# An antibody Fv against the helical surface of TnpW

The binder covered a largely helical surface of the bacterial transposon-encoded protein TnpW, where acidic side chains lay beside a hydrophobic patch and a loop joined neighbouring helices.

Target sequence: MHEEKVTLKLDRYECGIIFHSLKDKRNQLLETNQDTELVEDVLMKVIEGMEQLPEKERKGRWHREER

Starting Fv: VH: EVQLVESGGGLVQPGGSLRLSCAASGFTFSYSAMNWVRQAPGKGLEWVGEIMKRSFDYTTHYAESVKGRFTISRDDSKNSLYLQMNSLKTEDTAVYYCARGFFFAGSTAGGQGGGPPWGQGTTVTVSS VL: DIVMTQTPLSLSVTPGQPASISCKSSQSLLPFFGFILLNWVLQKPGQSPQRLIYEVSNRDSGVPDRFSGSGSGTDFTLKISRVEAEDVGVYYCMQANKGSTFGQGTKLEIK

The two are predicted to dock like this:
Amino acid sequence: MHEEKVTLKLDRYECGIIFHSLKDKRNQLLETNQDTELVEDVLMKVIEGMEQLPEKERKGRWHREER
Amino acid sequence: EVQLVESGGGLVQPGGSLRLSCAASGFTFSYSAMNWVRQAPGKGLEWVGEIMKRSFDYTTHYAESVKGRFTISRDDSKNSLYLQMNSLKTEDTAVYYCARGFFFAGSTAGGQGGGPPWGQGTTVTVSS
Amino acid sequence: DIVMTQTPLSLSVTPGQPASISCKSSQSLLPFFGFILLNWVLQKPGQSPQRLIYEVSNRDSGVPDRFSGSGSGTDFTLKISRVEAEDVGVYYCMQANKGSTFGQGTKLEIK
């Protein structure tokens, strides 16, 4: 049995918005002693998606945010 | 209470095989990536490999020192993690620990705080 | 593979004095958005390893505030502001960015 999945096309800026929003939610869950595993699951998917980009494209697009 | 219990260690000759198990309880096992880490006598910790969760298609990754000889698997219905070790060498002699994914920041599900627990370890001795 | 190099490998400290452990990675651990999967793990004598610090600087619950982590890029540091007898053991840094790799360990002893 497999689950239905949705495919999204996002650029690295949009991935950054998702990542930071979920990281904030993860930190909120930690502060209130709630389970973080499902939010961290999505964070890991965002990271893995970004790792599929060519090295040059990853660095170039995120230059502003890393400063 | 979160618990990880390793078993299946023992004495085996070089070239032999051994299968380790890790029984998990106190958390939702299917939501966690899992790791094997070993420690040779008097030495430091060495990562052996990982198996991801269902949402990552159970992909596995291995340290170069064991690639091709060791296979990690899991059975989410039994809350169990496995390490199949083939073509064992004397340098594989170690205490083997299982641990939850190292990306995991924390949880108080079940009332337990702090970082993810490690198991107590199971000893593998590869000797002629 | 990312190699993690710790210095010193052994440290003998008078109780009440500070201690500092350096960890250097062979590659930068800043792959995305400043997110760094660098943890510090303590193995006390006769015990299983236990995490002290996650994501460079976050103390796990129950870890005394005399422990602090810092760093970025390739250079990371664990500091103990005032060493106590209960702090003895072997300290490992580890990265979890691509697979996982541990440093060699730093054995902390009381002088």

All structures and outcomes here were computed, not measured. Numbering is sequential along each chain; binder residues carry the prefix VH or VL, and unprefixed residues belong to TnpW. Each candidate was made from, and compared with, the best design so far, called the template.

## The central helix and the adjoining loop

When VH F103Y was introduced into CDR-H3, predicted binding stayed about the same. The phenylalanine had rested against E40, L43, M44 and I47. Tyrosine kept E40 and M44 and hydrogen-bonded to D41, apparently an even trade of packing for polarity. The template was unchanged.

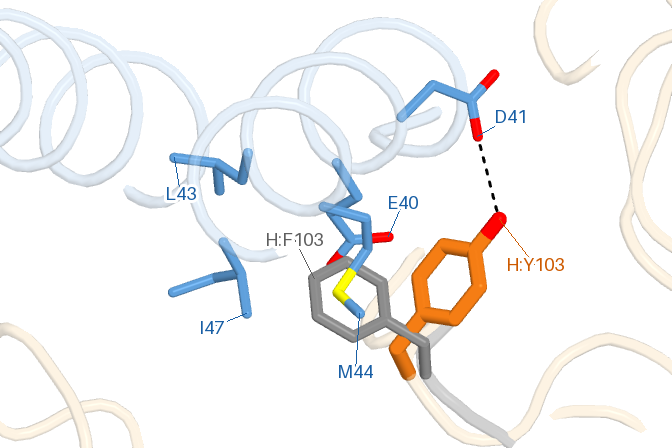
VH F103Y is shown near E40, D41 and M44, with the old side chain gray, the new one orange and target residues blue. Only one of the repeated predictions is pictured each time, with dashes for its possible hydrogen bonds; the discussion ignores those that don't recur across predictions.

The model indicated that VH F56L + VH F103N weakened the interface. Both rings had covered the helix around M44, and their smaller replacements could not be placed reliably. Lost aromatic packing was a plausible cause, and neither edit was kept.

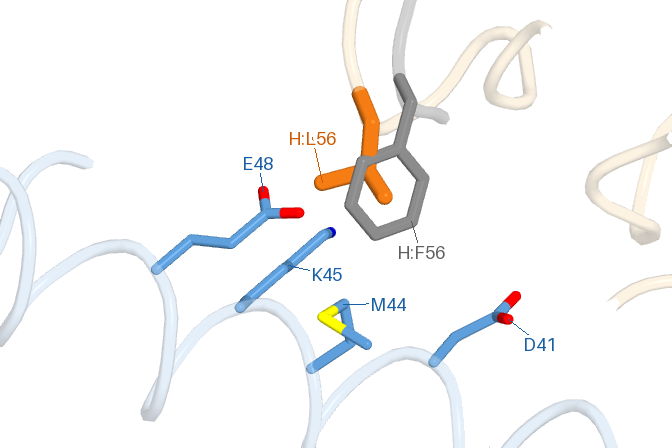
VH F56L is shown beside D41, M44, K45 and E48.

As a result of VH S107R + VL F32R, predicted affinity rose greatly. The serine had only grazed D35, whereas VH R107 lay along L30 and the N33 to T36 loop, hydrogen-bonding through both side chain and backbone. VL R32 exchanged packing around I47 and M50 for a salt bridge to E51. The pose also shifted, and neither edit could be credited alone. This candidate became the template.

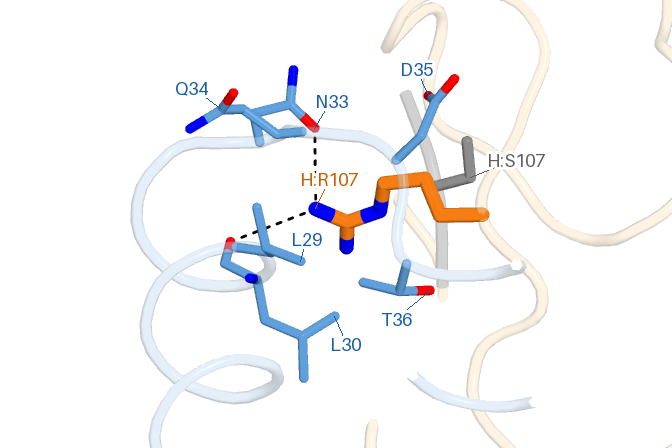
VH S107R is shown with L30 and the loop from N33 to T36.

Once VH G110R + VL F35W was introduced, predicted binding weakened sharply. The glycine's backbone hydrogen bond to D35 disappeared, and arginine found no lasting partner. Tryptophan touched the same residues as the phenylalanine: F19, K23, L43 and I47. The lost bond or the added bulk might have been responsible, and the template stood.

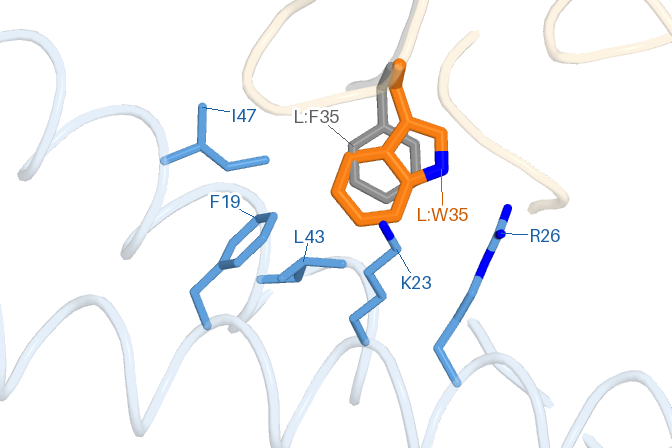
VL F35W is shown among F19, K23, L43 and I47.

According to the model, VH F104Q + VL E55W greatly weakened the interface. The pair removed a ring lying on E40 and M44 and a salt bridge to R26, though it also removed a negative charge near E40. No dependable pose emerged to show what replaced them, and the candidate was dropped.

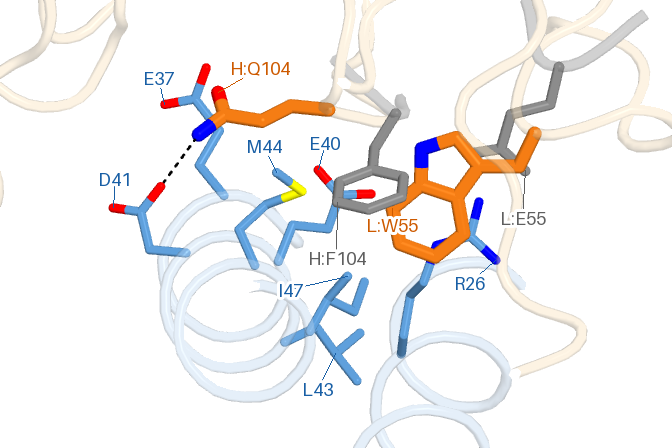
VH F104Q + VL E55W is shown near R26, E40 and M44.

With VH Y31N + VH F103Y, predicted affinity held. The new side chains still met L38 and M44 respectively, suggesting that these contacts tolerated added polarity, although VH R107 lost some packing. The template remained.

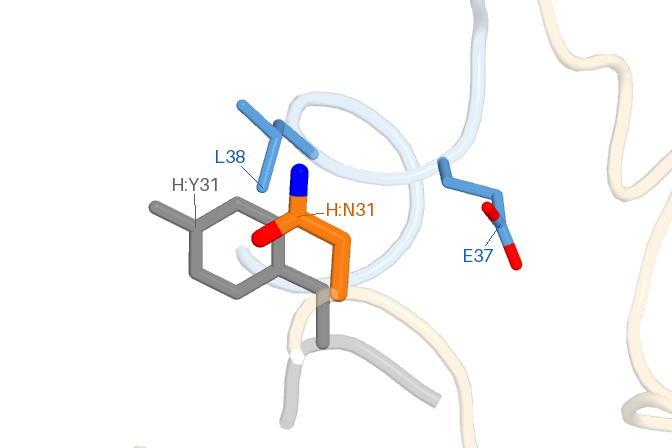
VH Y31N is shown next to E37 and L38.

When VH A105D + VH G106N was introduced, predicted binding fell steeply. Both original residues had hydrogen-bonded to E40 through their backbones. The new pose was uncertain, but aspartate might have repelled E40, and replacing glycine might have strained the loop. Both edits were discarded.

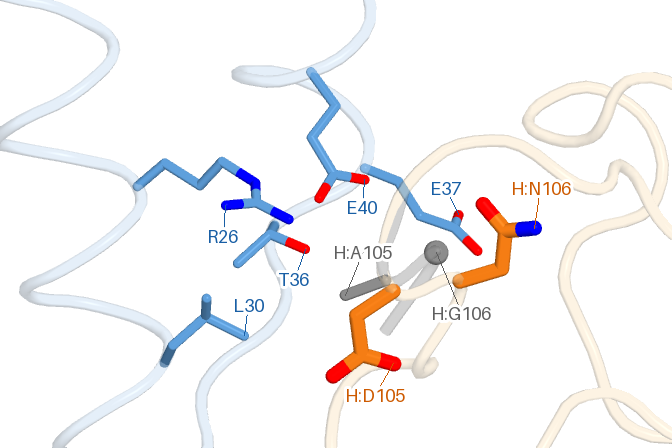
VH A105D + VH G106N is shown near R26, T36 and E40.

In the model, VH R54N + VH R107T weakened the interface. Asparagine lost the salt bridge to E3 and merely brushed the target's N-terminus. Threonine made hydrogen bonds to Q34 and T36 but lacked arginine's broad packing along the loop. The shorter side chains probably reached too little of the target, and the template kept both arginines.

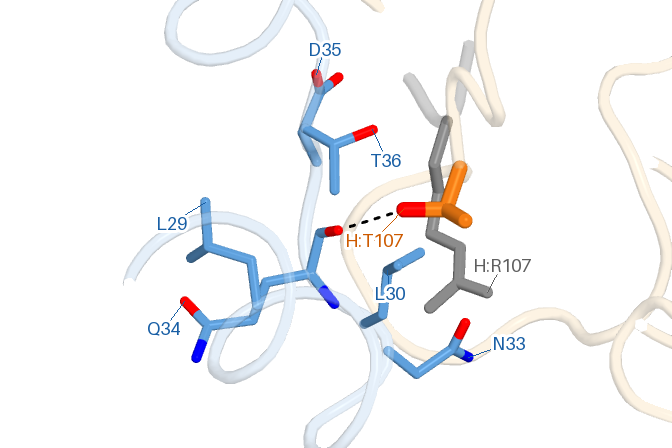
VH R107T is shown against L30, N33, Q34 and T36.

## The hydrophobic patch and its glutamate rim

As a result of VH F103T + VL F33I, predicted affinity decreased. Threonine let go of M44, while isoleucine retained M50 and E51 but lost F19, I47 and W62. Reduced hydrophobic coverage was a likely cause, alongside a looser fit of VH R107 on the loop. The template stood.

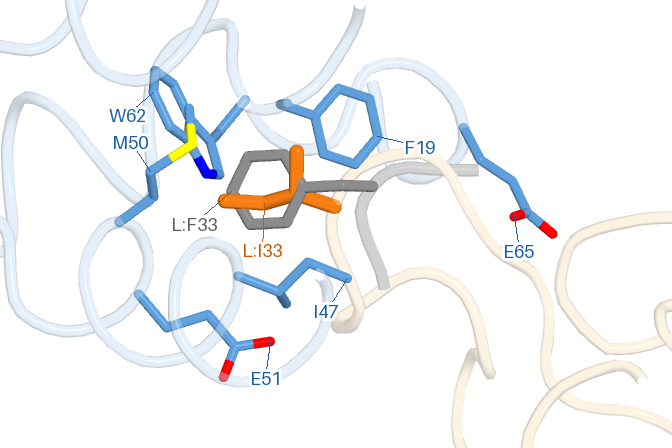
VL F33I is shown with F19, I47, M50, E51 and W62.

When VH M52R + VL L30K was introduced, predicted binding improved. Neither original residue had a stable target contact in the template. VH R52 formed a salt bridge with E48, whereas VL K30 only skimmed the target's E55. The bridge seemed the likelier contributor, although the edits were not tested apart. Both entered the template.

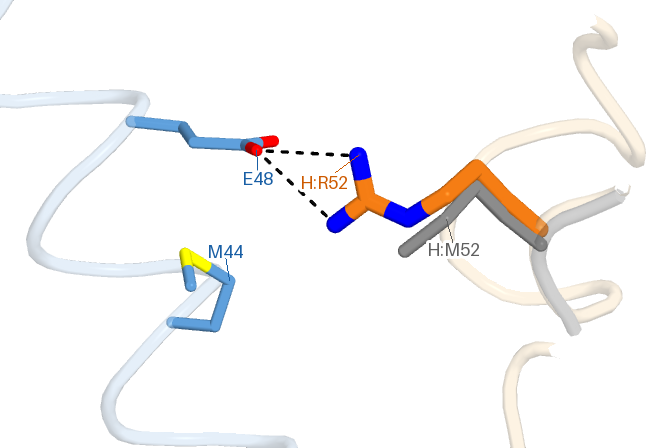
VH M52R is shown beside M44 and E48.

The model indicated that VL F33Y left the interface about as strong. Tyrosine preserved the packing against F19, I47, M50 and E51 and added a hydrogen bond to the M50 backbone. That bond perhaps only repaid the cost of taking a hydroxyl out of water, and the edit was not kept.

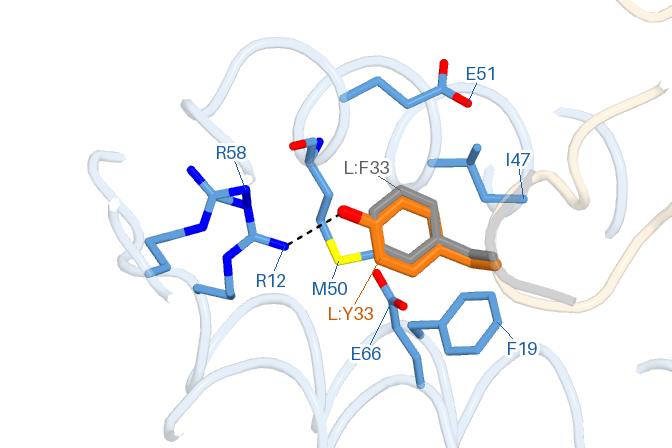
VL F33Y is shown among F19, I47, M50 and E51.

Following VL R32K, predicted affinity decreased. Arginine had bridged both E48 and E51; lysine held neither and sat near the like-charged R58. Positive charge alone seemed insufficient, perhaps because arginine's broad guanidinium group was better able to span the glutamates. The template retained arginine.

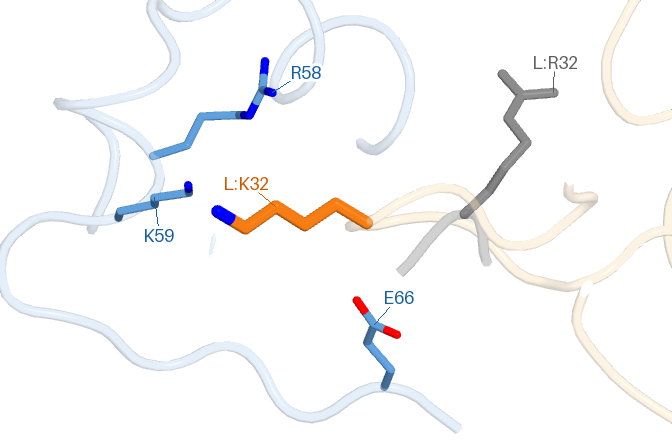
VL R32K is shown near R58, K59 and E66, with the old binder laid onto the new pose.

With VH F104I + VL F33W introduced, predicted binding weakened greatly. Isoleucine touched R26 instead of E40 and M44. Tryptophan kept F19 and M50 but exchanged I47 and E51 for R12 and G16. Both replacements were hydrophobic, so shape probably mattered, and neither was carried forward.

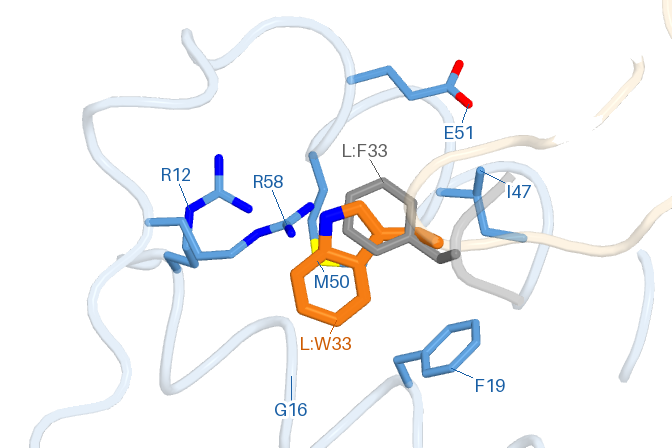
VL F33W is shown with R12, G16, F19 and M50.

## The acidic stretch from E37 to D41

According to the model, VH K53S strengthened the interface. Lysine's packing and salt bridge with D41 gave way to a hydrogen bond to the same residue, while VH Y31 gained contact with E37 and VH F104 with L43. The smaller side chain may have let its neighbours settle closer. This candidate became the template.

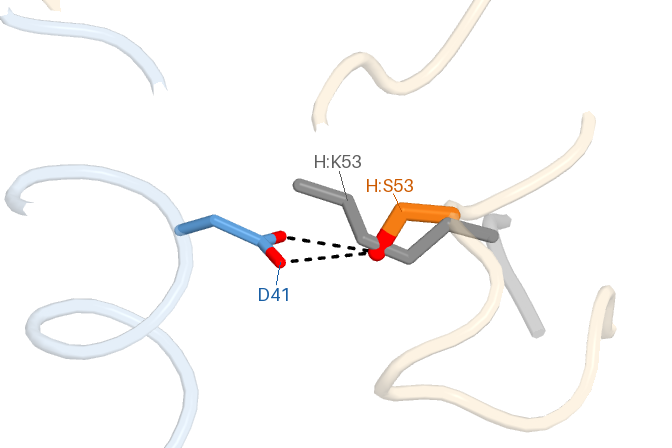
VH K53S is shown beside D41.

After VH F27H, predicted affinity held. Phenylalanine had scarcely reached E37, and histidine made only glancing contact with D35 and E37, as suited a peripheral position. The template was unchanged.

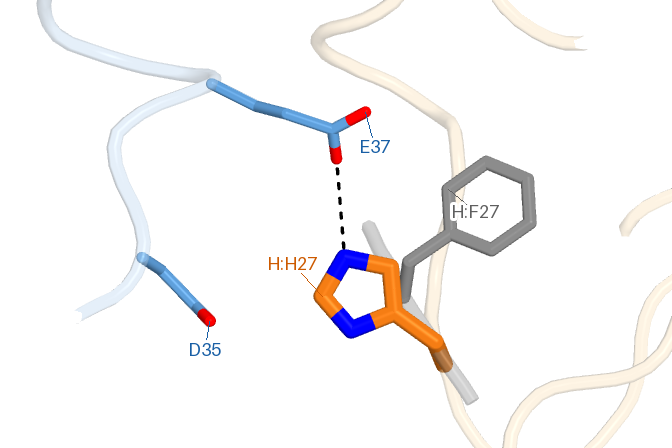
VH F27H is shown near D35 and E37.

When VH F27Y + VH R100Y was introduced, predicted binding stayed about level. VH Y27 settled against E37, while VH Y100 gave up arginine's packing and salt bridge with that residue. Gain and loss might have cancelled, and the pair was not adopted.

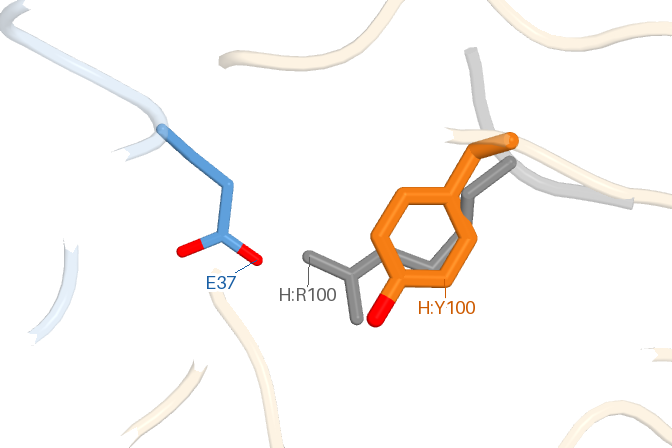
VH R100Y is shown next to E37.

The model found that VH A105N + VL R32V weakened the interface severely. Asparagine preserved the backbone hydrogen bond to E40, but nearby VH R107 and VH A109 lost backbone bonds to T36 and D35. Valine touched I47 in place of the salt bridges to E48 and E51. Either set of losses could have contributed, and the template stood.

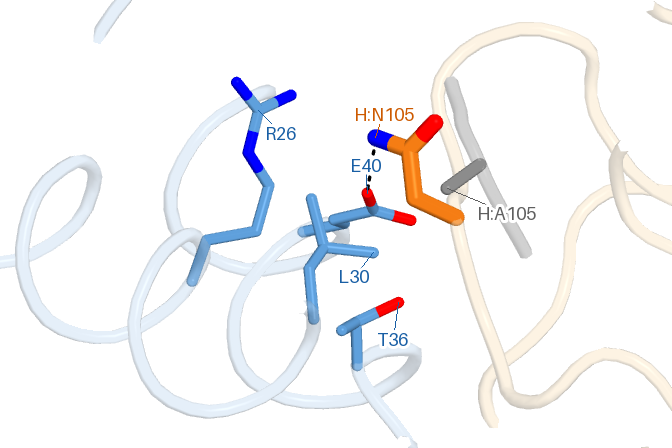
VH A105N is shown among R26, L30, T36 and E40.

## The interface as a whole

The best design carried VH M52R + VH K53S + VH S107R + VL L30K + VL F32R. It ranked far above the start, and its interface was predicted with confidence.

Final Fv: VH: EVQLVESGGGLVQPGGSLRLSCAASGFTFSYSAMNWVRQAPGKGLEWVGEIRSRSFDYTTHYAESVKGRFTISRDDSKNSLYLQMNSLKTEDTAVYYCARGFFFAGRTAGGQGGGPPWGQGTTVTVSS VL: DIVMTQTPLSLSVTPGQPASISCKSSQSLKPRFGFILLNWVLQKPGQSPQRLIYEVSNRDSGVPDRFSGSGSGTDFTLKISRVEAEDVGVYYCMQANKGSTFGQGTKLEIK

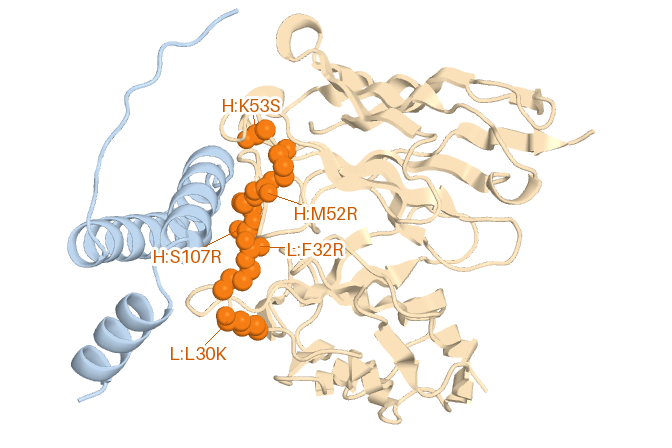
The final complex is shown with TnpW pale blue, the binder pale orange and side chains that differ from the start as orange spheres.

The predictions favored arginine at VH 107 to follow the target loop, at VL 32 to span E48 and E51, and probably at VH 52 to pair with E48. At VH 53, facing D41, they preferred a small hydrogen-bonding serine to lysine. They also favored keeping aromatic rings at VH 56, 103 and 104 around M44, and at VL 33 and 35 over F19 and I47. Phenylalanine served throughout, with tyrosine tolerated at VH 103 and VL 33.

The predictions argued against lysine at VL 32. Candidates also fared worse when they replaced those rings with smaller side chains or tryptophan, enlarged the backbone-bonding residues VH A105, VH G106 or VH G110, or removed the salt bridges of VH R54 or VL E55. Those warnings came from paired edits, so each position's share remained uncertain.